User: The target is 50S ribosomal protein L6 from Archaea.

Target sequence: MKKHIKVAIEIPKGVIITREGSAIKVKGPKGEIKRETGTRSVEILISQESITLEREKATKREKSKMFSLRAHINNAIRNVQQSSSYKLKICASHFPMNVTVQKGVLTIKNFVGEKVPRVMKLPQNVEVAVSGDTITVTGTDGETVGRTAGLIEQFSQVKEKDRRIFQDGIYIVEKEGVQV

Starting minibinder: SRREREIERYERLIEWLDRRMDRAAEKYFREVHRLQREYARSMDAAGGEDELEVMDRIAAKLRRSRNRFRRRMRILNRAVDRAEEKIEELEAQ

Folding the sequences together gives this model.
Amino acid sequence: MKKHIKVAIEIPKGVIITREGSAIKVKGPKGEIKRETGTRSVEILISQESITLEREKATKREKSKMFSLRAHINNAIRNVQQSSSYKLKICASHFPMNVTVQKGVLTIKNFVGEKVPRVMKLPQNVEVAVSGDTITVTGTDGETVGRTAGLIEQFSQVKEKDRRIFQDGIYIVEKEGVQV
Amino acid sequence: SRREREIERYERLIEWLDRRMDRAAEKYFREVHRLQREYARSMDAAGGEDELEVMDRIAAKLRRSRNRFRRRMRILNRAVDRAEEKIEELEAQ
């Protein structure tokens, strides 16, 4: 069954939405985010106060794409108003780790005495900084920030014979300003 | 004595289980390094737009490898616990 579907999203003050080809660019005080629309069948009308998605005879698939796009736009609006931040703690008891970030690559040397460094290429649009025993991952896209922090933690899992001693590693200790 | 020989048998079983735990940990450690290299290659090929998919896929593989490792370690640790209990029972006789 095909139905006329029209969805409007309010644009808060300080947020500017423009169209760049097949994508929508959302700009706000904390940065900007680009999202692919993923469809040519949905009409997108952008004003100063709102963005409207409309389709006169929407199929079920088109309806699903419209609601997915609405969710992406809402998330982008939220993210450009509030940056995301995760903190991780470097924990080492016997082998002091050396953690560096250079040219988009995080490198862990001397992880539990390993002679081969562990390396992780970082995704675009995140900033990773190391200060003392703390790693801070920031960016406007909360999904990318969170996944980056999670992978750093997962790549730093300690080889362990006795499960009672899982102290060495790099662990997430703060998510979005909330201690974990 | 007969009791002392049986205790030694359990002590050797514990040593064997310990070596198997070492091998399981080494295998898991090598798997993490292999996945690190796969991640790097996949991120190079992704061109930026597919980075989240690569990160999700590699995270899932890491999680599965860790879960297999933890399951095997639980089984081996329980076997060690049972052997230690037997030694304590024999020493109390």

Advisor: All structures and binding effects discussed here are computed, and however believable they seem, none has been measured.

User: The starting design is the reference for round 1, Q36S/M55H. What do the original residues touch, and what happens?

Advisor: Binder Q36, in helix 1, rests against the target's R118 and F155, while M55, in helix 2, lies among its P123, R147, T148 and L151. The predicted effect is strongly negative. The binder cannot be placed reliably, so there are no new contacts to read. A short serine and a rigid, polar histidine may cover these largely nonpolar surfaces poorly, though either edit could be responsible.

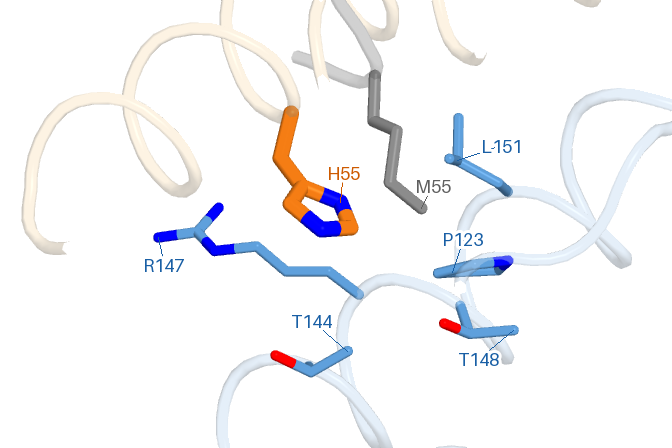
M55H near target P123, T144, R147, T148 and L151, with the old side chain gray, the new one orange and target residues blue. Throughout, dashed lines are the polar contacts of just the one model drawn; the text follows the consensus of the predictions, so the two can differ.

User: Round 2 is Q36V/E51T. What does E51 do?

Advisor: At the start of helix 2, it touches target P123 and hydrogen-bonds to the backbone of Q124. Changing it along with Q36 is predicted to be damaging, and the binding arrangement becomes uncertain. Both replacements are shorter and β-branched, so they may lack reach and suit a helix less well.

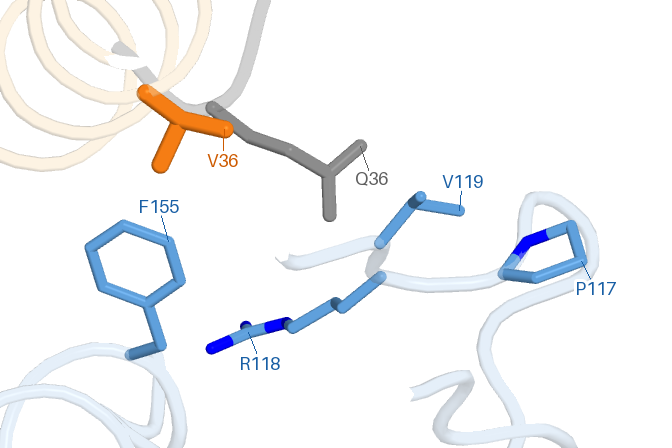
Q36V with target P117, R118, V119 and F155.

User: And Q36Y/Y39E in round 3?

Advisor: Binder Y39, a turn beyond Q36, lies against target M120, K121, L151 and F155 and hydrogen-bonds to the K121 backbone. The predicted effect is negative, again without a dependable model of the complex. Glutamate probably sits badly on that greasy patch, but every losing pair so far also removes Q36.

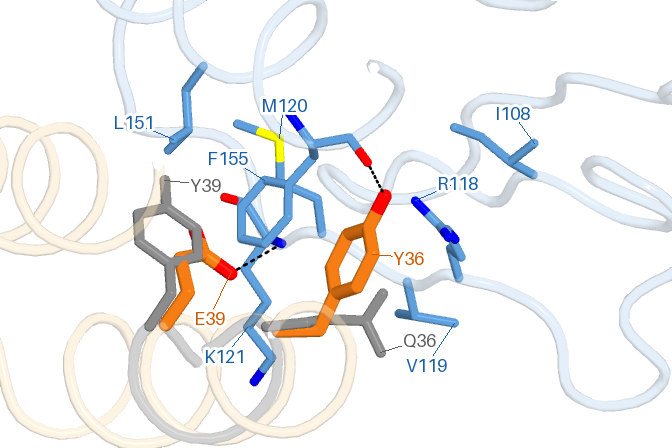
Q36Y/Y39E with target I108, R118, V119, M120, K121, L151 and F155.

User: Round 4 is a single edit, L35A.

Advisor: Binder L35, in helix 1, only grazes target F155. The edit is predicted to be tolerated, with no real gain, so the reference stays. Alanine grazes F155 too, suggesting that leucine's bulk adds little here.

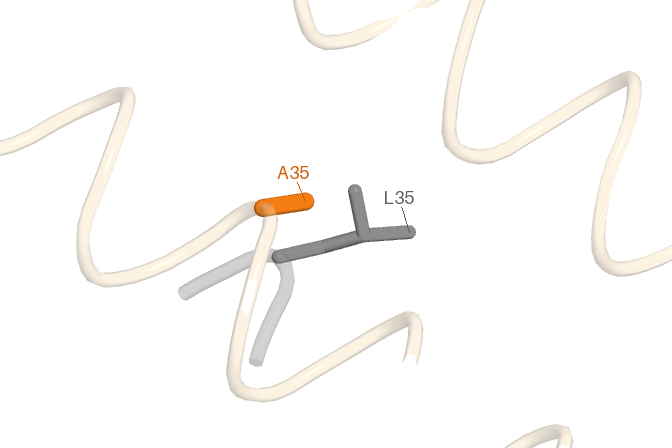
L35A, with no target residue near enough to be drawn.

User: How does E51D/I58V fare in round 5?

Advisor: E51 has its contacts with target P123 and Q124, and I58, further along helix 2, just brushes target L151 and F155. The predicted effect is neutral. V58 remains peripheral, and the shorter D51 loses the hydrogen bond. Binder L52 and R66 pick up target E143 and Q157, respectively, which may compensate.

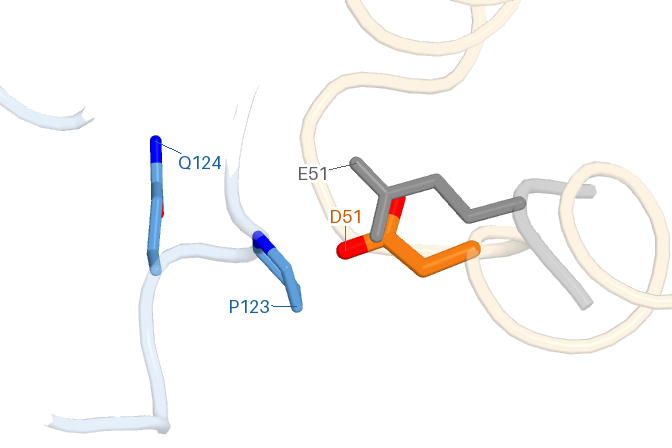
E51D beside target P123 and Q124.

User: Round 6 tries D22Y.

Advisor: Binder D22, in helix 1, forms a salt bridge with target K161. The predicted binding is essentially unchanged. Tyrosine finds no lasting partner, while binder R66 again meets target Q157. The bridge seems dispensable, as ion pairs at the edge of an interface often are.

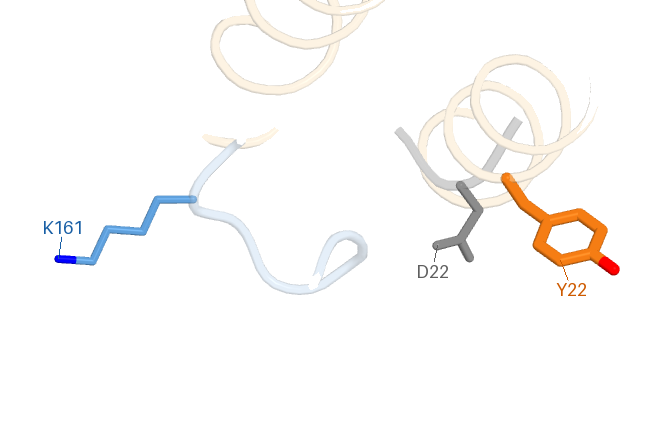
D22Y next to target K161.

User: What about F29L/M55L, round 7?

Advisor: F29, in helix 1, leans on target V112, E114 and K159, and M55 occupies the patch around target P123 and L151. This pair is predicted to be tolerated, without displacing the reference. L29 makes only glancing contact, L55 keeps target P123 and R147, and binder H33 loses its hydrogen bond to target E114. The contacts do not explain why these losses cost so little.

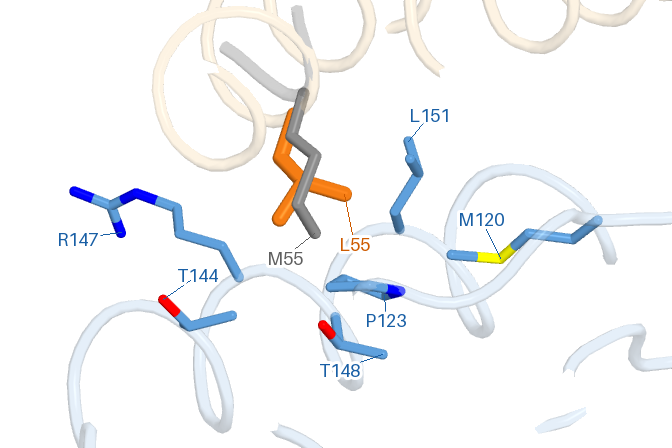
M55L among target M120, P123, T144, R147, T148 and L151.

User: Round 8 combines L35E/Y39H.

Advisor: L35 sits at the fringe of target F155, and Y39 spans target M120, K121, L151 and F155. Here the predicted effect is negative, and no trustworthy placement emerges. Since alanine is accepted at 35, losing leucine is an unlikely cause. A charge near F155 could be the trouble, but this round cannot separate that from the histidine.

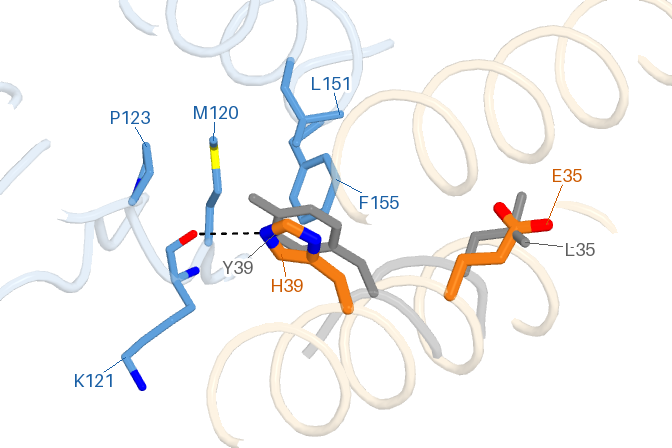
L35E/Y39H with target M120, K121, P123, L151 and F155.

User: What does H33Y do in round 9?

Advisor: Binder H33, in helix 1, touches target E114 and R118 and hydrogen-bonds to E114. Tyrosine is predicted to be tolerated, though no better. It holds no stable contact, and binder F29 and Q36 slip off target V112 and R118, respectively. The histidine's hydrogen bond appears to matter little.

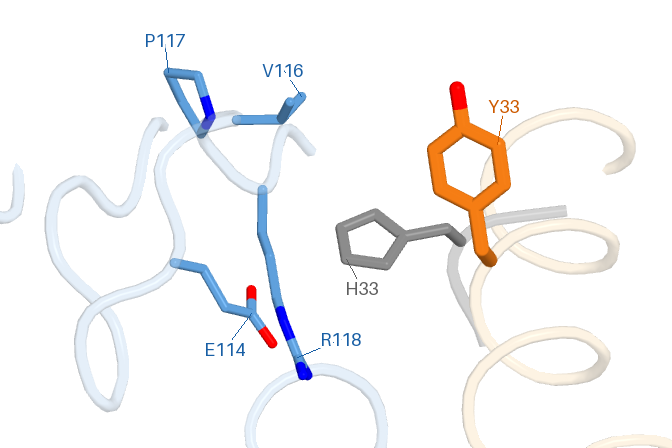
H33Y near target E114, V116, P117 and R118.

User: Round 10 brings Y39H/E51Q.

Advisor: Both originals hydrogen-bond to the target's backbone, Y39 at K121 beside the nonpolar patch and E51 at Q124 beside P123. The pair is predicted to be advantageous and becomes the reference.

Both bonds survive, and H39 still touches target K121, L151 and F155, though not M120. Binder M21 and Y28 gain target K161 and K159, respectively, and F29 trades target V112 for V116. Binder H33 loses its bond to target E114, and M55 leaves target T148. A smaller ring and a neutral amide may let the helices settle better, but neither edit can be credited alone. Histidine can evidently work at 39, which casts more suspicion on L35E in round 8.

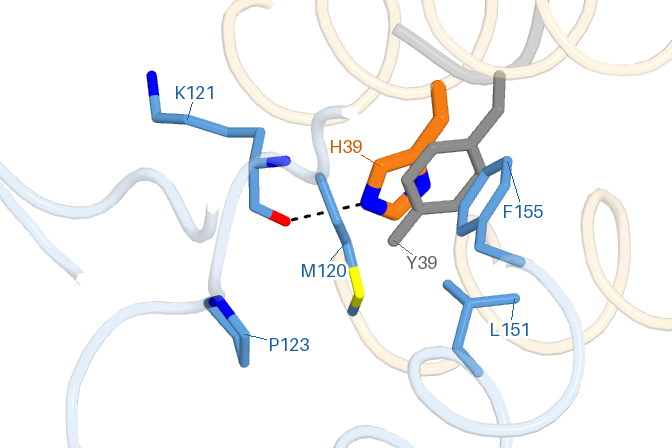
Y39H with target M120, K121, P123, L151 and F155.

User: Round 11 applies L62P/R70Y to that reference.

Advisor: In helix 2, L62 sits against target Q154 and F155, and R70 hydrogen-bonds to target Q157. The edits are predicted to be severely damaging, leaving no reliable picture of the complex. Proline is the likelier cause, since it interrupts a helix's backbone hydrogen bonds, although R70Y is not tested separately.

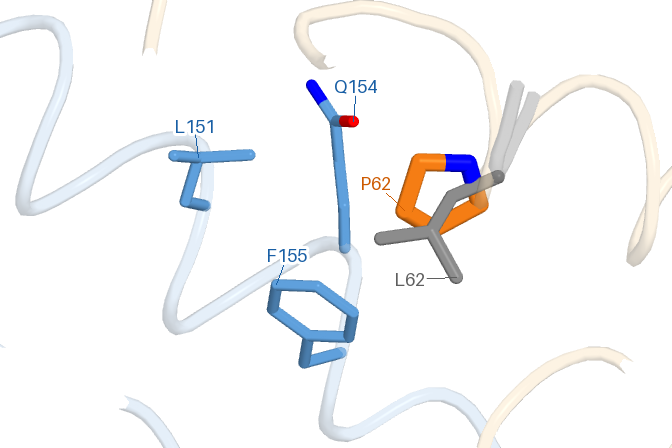
L62P by target L151, Q154 and F155.

User: And F29D in round 12?

Advisor: In the reference, F29 contacts target E114, V116 and K159. The predicted effect is about nil, so the edit is not kept. Aspartate forms a salt bridge with K159 but also lies near the negative E114. The attraction may simply offset the repulsion and the lost ring.

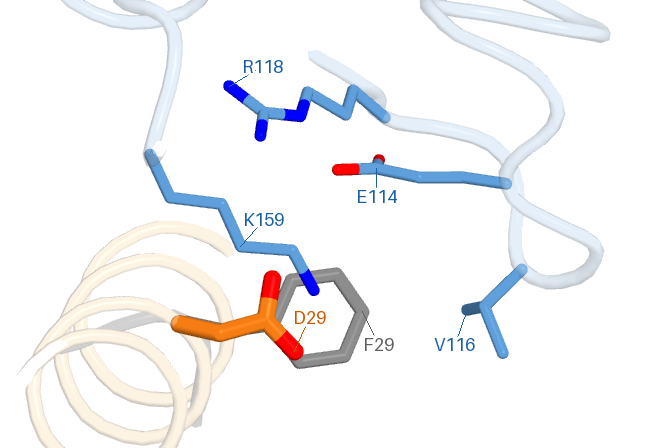
F29D with target E114, V116, R118 and K159.

User: Round 13 is A59E/N77D.

Advisor: Both are in helix 2, where A59 scarcely reaches target L151 and N77 touches target R163. The predicted effect is negative. D77 gains a salt bridge with R163, but E59 presses against L151, and binder Y28, F29 and Q36 lose target K159, V116 and V119, respectively. Putting an acid against a leucine may cost more than the bridge returns, though the two edits are not separated.

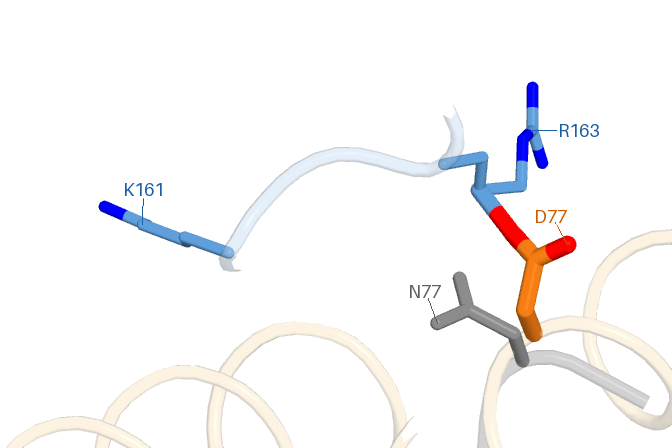
N77D beside target K161 and R163.

User: What comes of L62Y in round 14?

Advisor: It replaces the leucine resting on target Q154 and F155, and is predicted to be damaging. Tyrosine keeps Q154 and hydrogen-bonds to its backbone, but leaves F155. In helix 1, binder M21, Y28 and F29 also lose contacts. Leucine's compact, nonpolar shape probably fits this spot in a way that an extra hydrogen bond cannot replace.

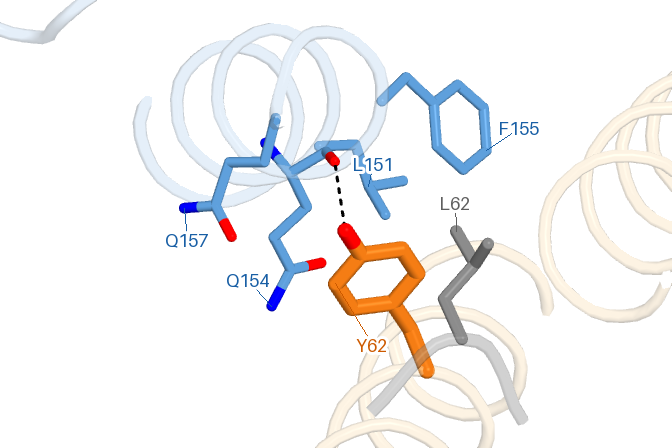
L62Y with target L151, Q154, F155 and Q157.

User: Round 15 pairs H33Y/M55L.

Advisor: H33 now touches target V116 and R118, and M55 touches target P123, R147 and L151. The predicted effect comes out negative. Y33 only skims target V116 and P117, L55 loses P123, and binder Y28, F29 and L52 each shed a contact. Both edits appeared in neutral rounds on the starting design, so their losses may add up, or the current reference may be less forgiving.

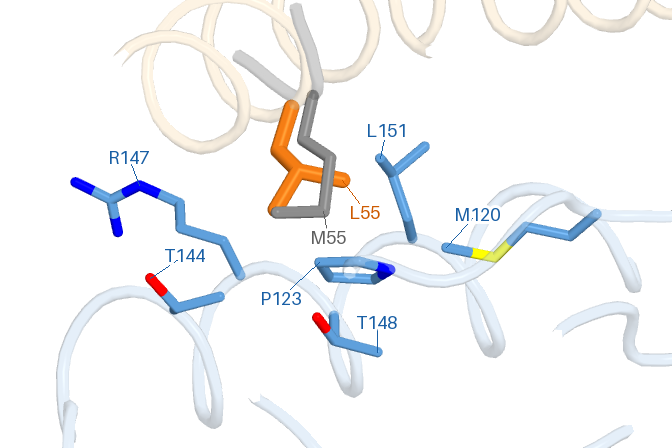
M55L with target M120, P123, T144, R147, T148 and L151.

User: How about F29D/R66Y in round 16?

Advisor: F29 lies on target E114, V116 and K159, and R66, in helix 2, lies on target Q157. The predicted effect is positive, and this design becomes the reference.

D29 again pairs with K159 close to E114, and Y66 keeps Q157. Binder L62 loses target Q154, and R70 loses its bond to Q157. Because F29D alone is neutral on the same reference, the gain points to R66Y, by itself or together with D29. The contacts show no clear reason, but removing a positive charge near target K159 and R163 may help.

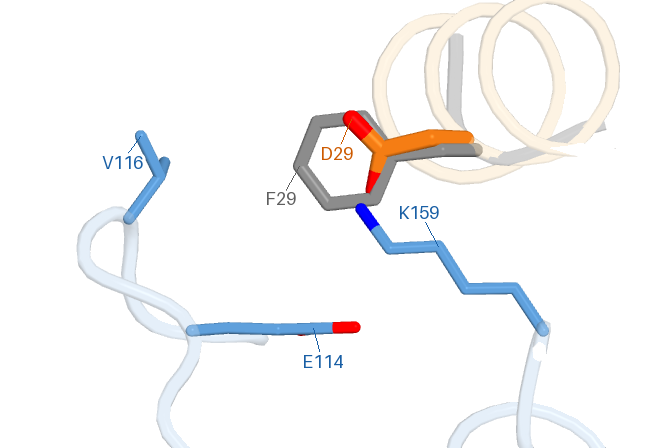
F29D near target E114, V116 and K159.

User: Round 17 is F69L.

Advisor: Binder F69, in helix 2, rests on target K159. Leucine is predicted to be advantageous and is carried forward. It keeps that contact, while binder A25 gains K159 and Y66 hydrogen-bonds to the backbone of target V158. Binder D29 stops packing against K159 but retains the salt bridge. The smaller side chain plausibly lets both helices fit more closely around this loop.

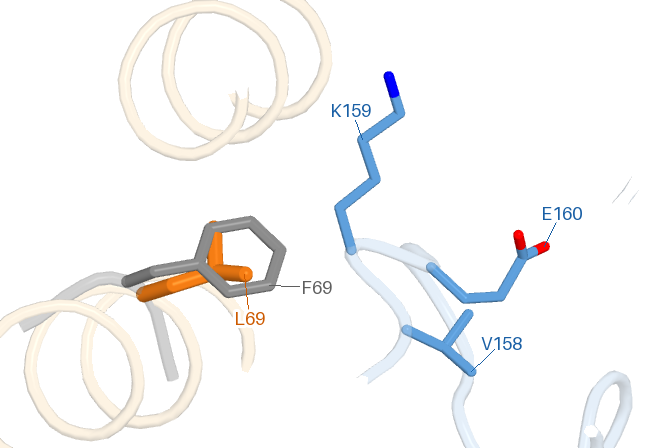
F69L with target V158, K159 and E160.

User: Which design is best overall?

Advisor: The one from round 17, carrying F29D/Y39H/E51Q/R66Y/F69L. Its predicted binding is far better than the starting design's, and its interface is modelled with confidence.

Final sequence: SRREREIERYERLIEWLDRRMDRAAEKYDREVHRLQREHARSMDAAGGEDQLEVMDRIAAKLRRSYNRLRRRMRILNRAVDRAEEKIEELEAQ

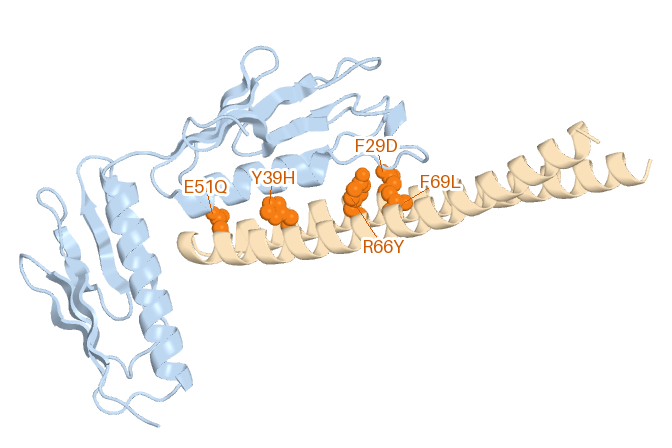
The final complex, with the target pale blue, the binder pale orange and side chains that differ from the start as orange spheres.

User: What does this target want from a binder?

Advisor: The predictions favor nonpolar cover for the target's P123, L151 and F155, bordered by hydrogen bonds to its backbone. On the binder, that means a flexible methionine at 55 and leucine at 62, supported by V32. H39 and Q51, favored as a pair, reach the target's backbone at K121 and Q124. Q36 reaches it at V119 and seems worth keeping, although it is only ever changed alongside another residue.

Along the target's Q157 to R163 stretch, the predictions favor tyrosine at binder position 66 and leucine at 69, with D29 an acceptable partner for target K159. Binder D44 and D56 form salt bridges with target K121 and R147, but their worth is untested. Binder positions 22, 29, 33 and 58 show some latitude, as does 35 for alanine.

The predictions argue against tyrosine at 62 and, less certainly because the edits come in pairs, against proline in helix 2, histidine at 55, and acids at 35, 39 or 59 facing the nonpolar patch. A new salt bridge or hydrogen bond does not by itself improve predicted binding, and edits tolerated in one design need checking again when combined in another.